Interviewer: The target is a putative pre-16S rRNA nuclease: MTSVYLAFDYGSKRIGVAVGDSLTCSARPLPALPGADWTAIGRLVAEWRPAALIVGLPLDEDGSEQAITGPARKFAAELQRQLKLPVHQADERYSSRAADDALREARSSGRMQRRVRKGDRDGQAARVILEQWLQENG

The starting nanobody, numbered sequentially, is: QWQLVESGGGLVQAGGSLRLSCTASGFTVSNNFVGWYRQTAGNEREWVAFILIGGSTYYADSVKGRFTISRDNAKNTVYLQMNSLKPEDTAVYYCAAFDASSGSFSWGQGTPVTVSS

A model of the two together, with the target as the first chain:
């Protein structure tokens, strides 16, 4: 049975989004959300019917918290309360770096021919978070 | 059947205030997130304010500091207090609730607000 998952890379101004599934254990980026637009979050859940939601836990390399770590935990708690779905938090210490690497690789191979935009990184971070989670929990 | 009924709209002078009400039936406003949205002709509905199940409130930047969302669980009603109104606040205002069990939104029929300069 295939289960669908949504992942979020929380930010104060924008939230990166990705969708993936348990059959392929792969994810792809979706358009970023402009902050805490609960209409857009609800529409994503209505469209994709995910089995669970994944939220990145932003930590420094040594595991210490960043200024955004608390807000990210609050966002994860709100998702669970409001949507009544399981929410898991995943270590995102490597997701922005992996997202940058993926964008550089895509441009050098010709798979991404347009200029890299700020939202492209947000979506790739969410994708990396979700693919790591699927590999560990799928 | 989930139903949402807005009221309190009307014509108001710039700088004035209005309070909108959204009364729910078929569900409780305390168990579902509820939001206010607005729409001008030819545009998509835009988010204005939310009140979440736990009571936390969120506002669009364009209304922050001027609008306040609240609810009265006993009356099963959500309010939008709109102060310091501007002509650009002219729109039809809708309330909506997300039904997590069905994965869909329920919308009211809207209440028009006109802010004259």

Designer: Every structure and binding change here is a computed prediction, not a measurement.

Interviewer: The first step makes two binder replacements, F50H and I53K, in CDR2. What happens to binding?

Designer: The start has no reliable pose, so neither old residue has clear contacts. Binding likely goes down. The variant can't be placed either, leaving no structural explanation. The start remains the parent, the design we build on.

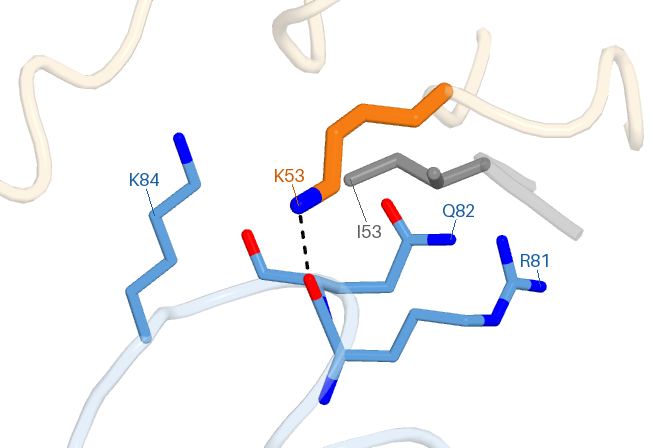
I53K near target R81, Q82 and K84, with the old side chain gray, the new one orange and target residues blue. Here and below, any dashes link polar atoms that lie close in one sampled model; the text counts only contacts that most of the models share.

Interviewer: Does F50I alone make the association less stable?

Designer: No, it is predicted to be far more stable, and this becomes the parent. The binder now has a defined pose, with I50 against target W38. A smaller, branched hydrophobic side chain may fit beside that tryptophan better than a ring.

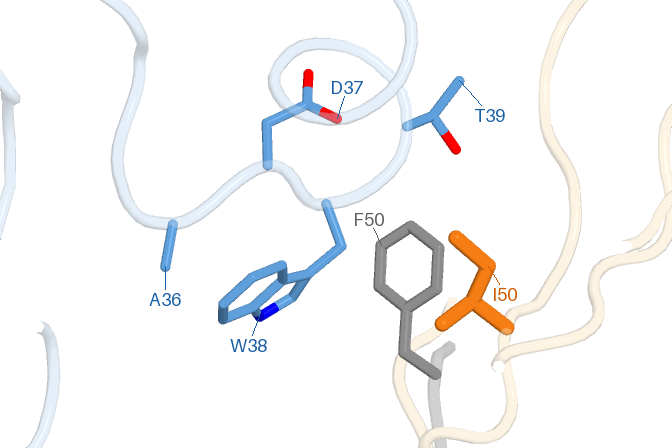
F50I beside target A36, D37, W38 and T39.

Interviewer: I only want variants that improve binding. Does I50Q with S102D qualify?

Designer: I50 touches target W38, and S102 in CDR3 has a backbone hydrogen bond with target R49. The pair doesn't qualify; predicted binding falls sharply. Q50 keeps the tryptophan contact and hydrogen-bonds to target T39, but D102 has no lasting partner, and binder F33 trades target L83 for W38. Either replacement could be responsible.

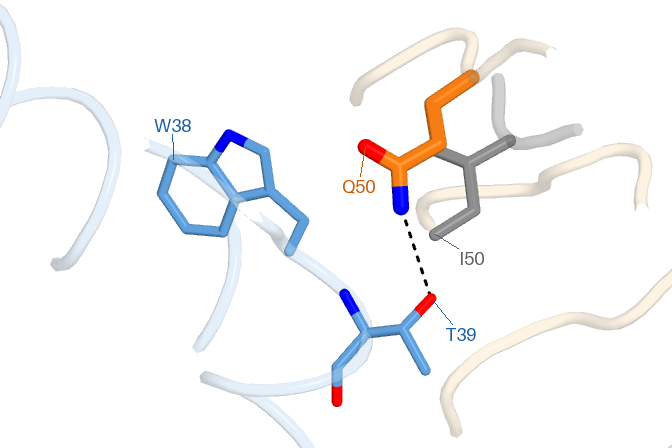
I50Q beside target W38 and T39.

Interviewer: How does I53P affect binding strength?

Designer: I53 lies against target R81 and Q82, with a backbone hydrogen bond to the latter. Predicted strength drops greatly, and no dependable pose remains. Proline restricts the backbone and lacks an amide hydrogen, so it may disrupt that bond or the loop's shape.

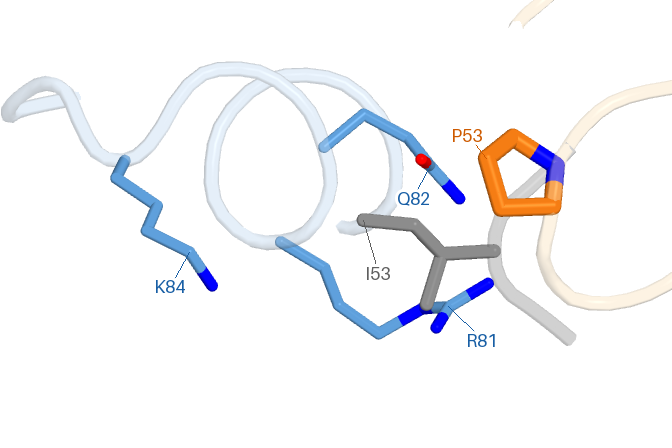
I53P near target R81, Q82 and K84.

Interviewer: What happens to binding with F98I and S104R, both in CDR3?

Designer: F98 covers target G42, V45 and L83, while S104 only grazes target A46 and R49. Binding likely goes down a long way, and the binder's placement becomes uncertain. Isoleucine may underfill the hydrophobic patch, or the arginine may be repelled by target R49.

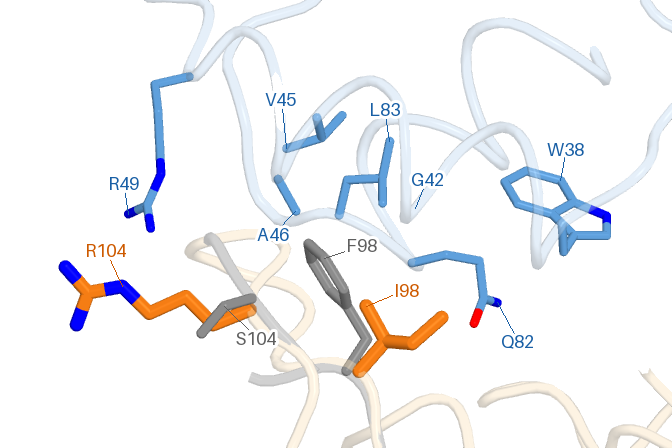
F98I and S104R laid onto the parent's pose, near target G42, V45, A46, R49 and L83.

Interviewer: Do N31W and F105Y destabilize the association?

Designer: N31 in CDR1 has a backbone hydrogen bond with target K84, and F105 in CDR3 rests on target G42 and R43. Yes, the modelled association is much less stable. With no trustworthy pose, contacts can't explain it, though either larger side chain might crowd the interface.

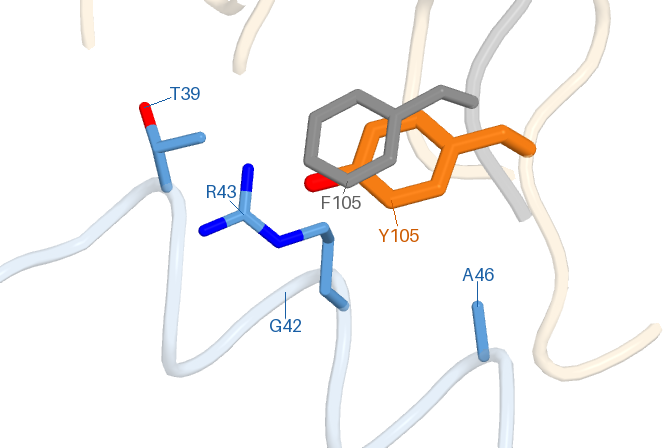
F105Y near target T39, G42, R43 and A46.

Interviewer: Does replacing that same phenylalanine alone, with F105R, qualify as an improvement?

Designer: It doesn't; predicted binding goes down. R105 hydrogen-bonds to target T39 but lies against the similarly charged target R43. The pose shifts: binder F33 and Y37 find new partners, while contacts including binder N31's bond to target K84 disappear. Charge repulsion plausibly contributes.

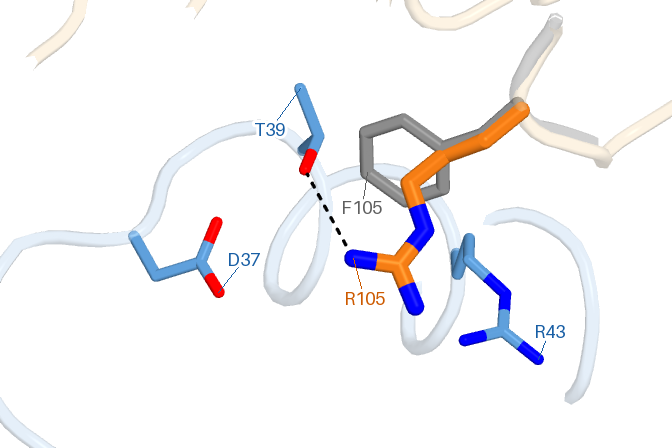
F105R near target D37, T39 and R43, with the old binder laid onto the new pose.

Interviewer: What is the impact of N31D with G103E?

Designer: N31 has that backbone bond, and G103 in CDR3 only brushes target V45, A46 and R49. Predicted binding strength increases, and both replacements enter the parent. D31 keeps the bond, while E103 meets target V45 and forms a salt bridge with R49, although binder F33 loses target L83. Added packing or acidic groups near basic target residues may help, but neither replacement is isolated.

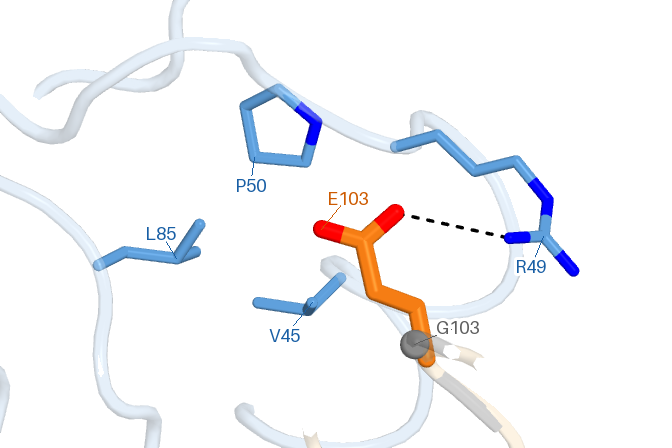
G103E among target V45, R49, P50 and L85.

Interviewer: What happens to binding with I50F and E103A?

Designer: I50 now touches target W38 and T39, and E103 holds the salt bridge. Binding likely falls steeply. F50 retains only target W38, and A103 only nonionic contact with target R49. That fits the earlier preference for isoleucine at binder position 50, though alanine's reduced contact may also cost something.

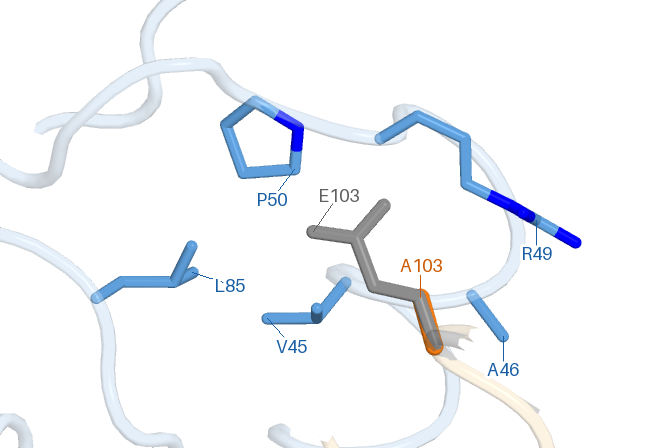
E103A near target V45, A46 and R49.

Interviewer: Is the complex less stable with I53G and A100W?

Designer: I53 sits on target R81 and Q82, and A100 in CDR3 on target K84. Yes, it is predicted to be far less stable. G53 hardly reaches target Q82. W100 contacts target L83 and K84, but binder D31 loses its backbone bond. Both lost packing and intrusive bulk are plausible causes.

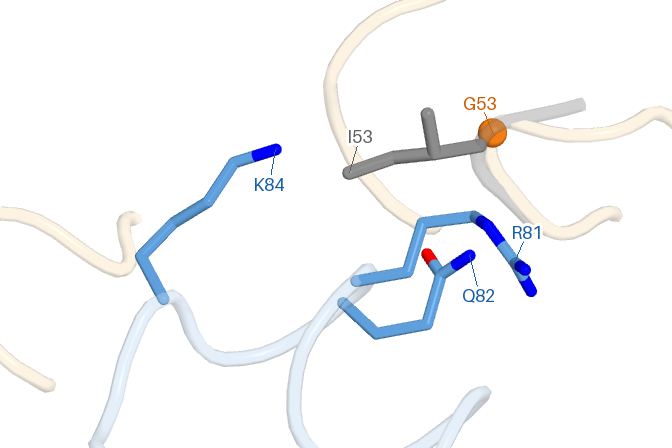
I53G near target R81, Q82 and K84.

Interviewer: Would I53N with S104N earn a place among the improvements?

Designer: I53 has those same partners, and S104 just skims target A46. It wouldn't; computed binding goes down. N104 remains peripheral. N53 keeps the backbone bond and replaces packing with hydrogen bonds to target R81 and Q82. Those bonds compete with water and may not repay the lost nonpolar contact.

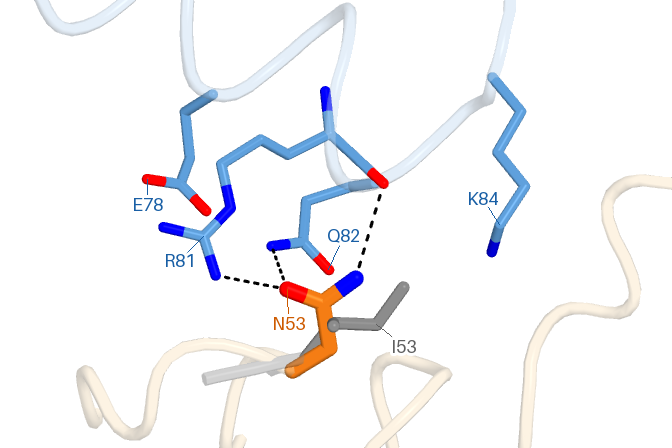
I53N near target E78, R81, Q82 and K84.

Interviewer: What do I53L and G54E do to binding strength?

Designer: Beside I53 on the target helix, G54 makes only faint contact with target R81. Predicted strength decreases greatly, and no convincing pose emerges to show why. Leucine branches differently from isoleucine, and CDR2 may need glycine's flexibility.

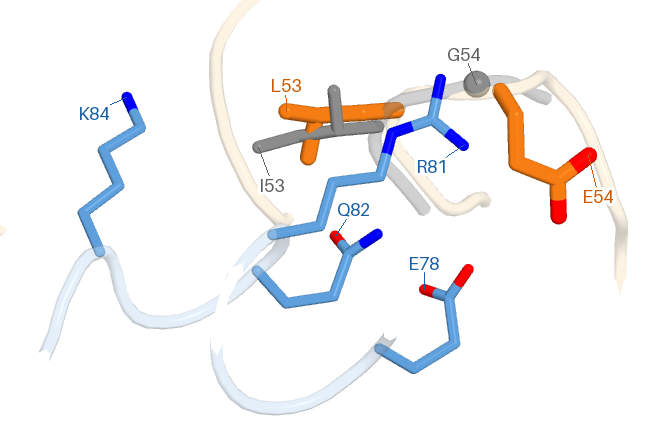
I53L and G54E laid onto the parent's pose, near target E78, R81, Q82 and K84.

Interviewer: Where does binding go with F33Y and E103P?

Designer: F33 in CDR1 touches target Q82, and E103 engages target V45 and R49. Binding likely goes up, and this becomes the parent. Y33 hydrogen-bonds to the backbone of target W38 and G42 and nestles against W38, Q82 and L83. P103 covers target V45, A46 and R49. Binder N32 gains a hydrogen bond to target K84, while binder I50 and Y58 lose target W38. The new hydroxyl may anchor CDR1, and proline's packing may offset the lost salt bridge, but I can't divide the credit.

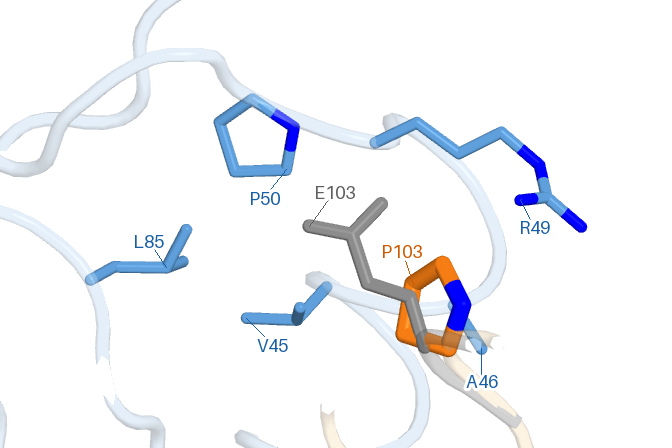
E103P near target V45, A46 and R49.

Interviewer: Does A100Y weaken the association?

Designer: A100 rests against target K84. Yes, the predicted weakening is large. Y100 adds contact with target L83, but binder Y33 loses that same partner, and binder N32 loses its bond to target K84. As with tryptophan earlier, a big ring here seems to compete with CDR1.

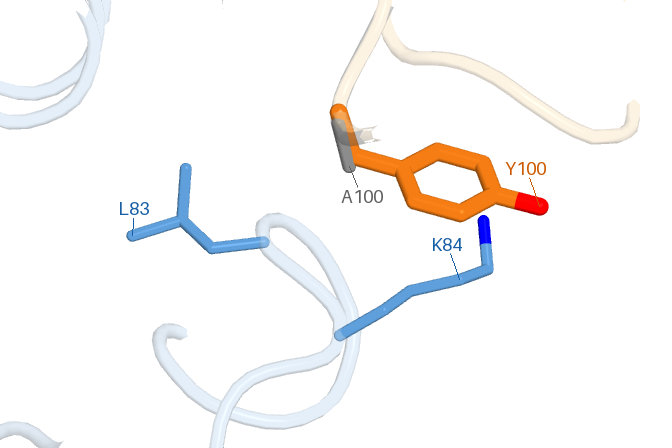
A100Y beside target L83 and K84.

Interviewer: Does I53P qualify as an improvement on this parent?

Designer: I53 still contacts target R81 and Q82 and keeps its backbone bond. The replacement doesn't qualify; expected binding drops heavily. The pose is again unresolved, suggesting that gains elsewhere can't compensate for proline here.

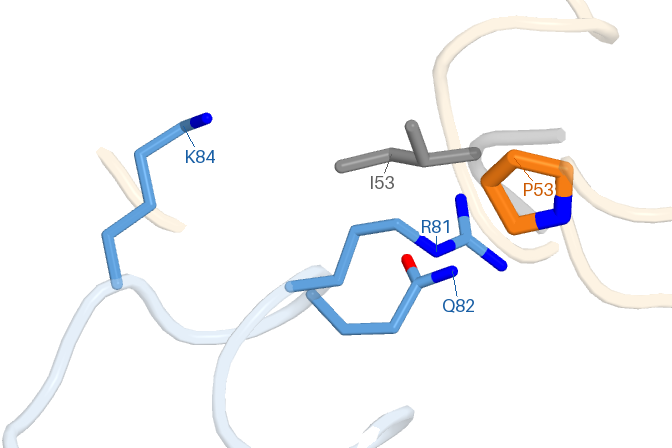
I53P beside target R81, Q82 and K84.

Interviewer: How do Y58W and F98Y affect binding strength?

Designer: Y58 in CDR2 has no persistent contact, and F98 covers target G42, V45 and L83. Predicted strength decreases. W58 reaches target W38, but Y98 loses target V45, and binder F105 loses target T39. A hydroxyl may suit that hydrophobic patch poorly, although W58 could also be responsible.

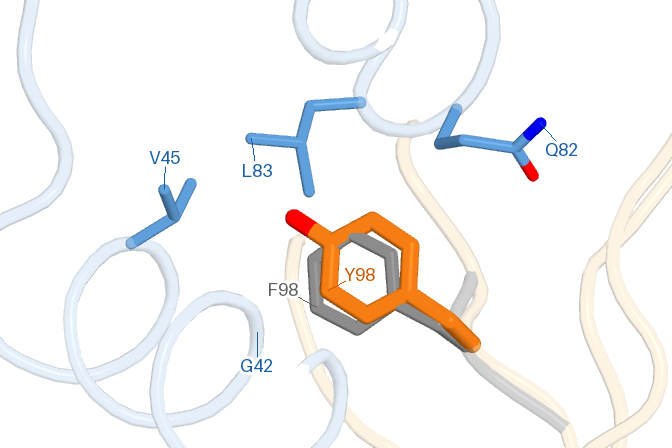
F98Y among target G42, V45, Q82 and L83.

Interviewer: Which design is best overall?

Designer: The parent carrying N31D, F33Y, F50I and G103P relative to the start. It is predicted to bind far better, with a confidently modelled interface: QWQLVESGGGLVQAGGSLRLSCTASGFTVSDNYVGWYRQTAGNEREWVAIILIGGSTYYADSVKGRFTISRDNAKNTVYLQMNSLKPEDTAVYYCAAFDASSPSFSWGQGTPVTVSS

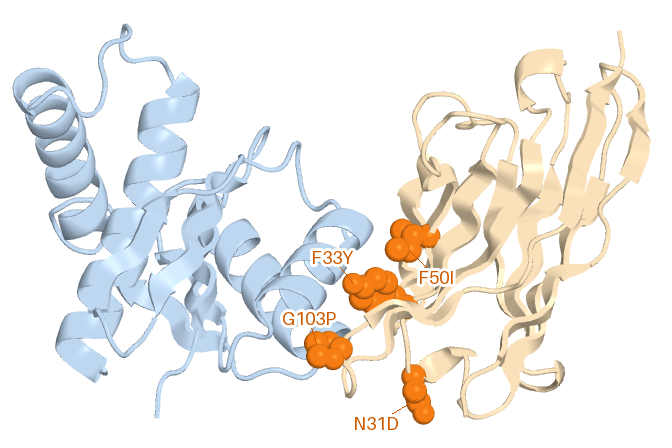
The whole final complex, with the target pale blue, the binder pale orange and side chains that differ from the start as orange spheres.

Interviewer: What does this target want from a binder?

Designer: The predictions favor close hydrophobic packing on two target helices, secured by hydrogen bonds. At the center, they favor phenylalanine at binder position 98, over target G42, V45 and L83, and tyrosine at 33, which spans both helices and bonds to the backbone. Binder F105 and framework Y37 hold the region around target T39, while the aliphatic binder residues L52 and I53 hold that around target Q82. Isoleucine is favored at binder position 50, though its direct contact doesn't persist.

At the target's loops, binder D31 and N32 hydrogen-bond to target K84, with a small A100 alongside. Binder S102 has a backbone bond with target R49, and the compact P103 packs there without needing a salt bridge.

The clearest things to avoid in the binder are proline at 53, a large ring at 100, phenylalanine at 50 and arginine at 105. Every other change at 53 or 98 also fares worse in the predictions, though always alongside a second replacement.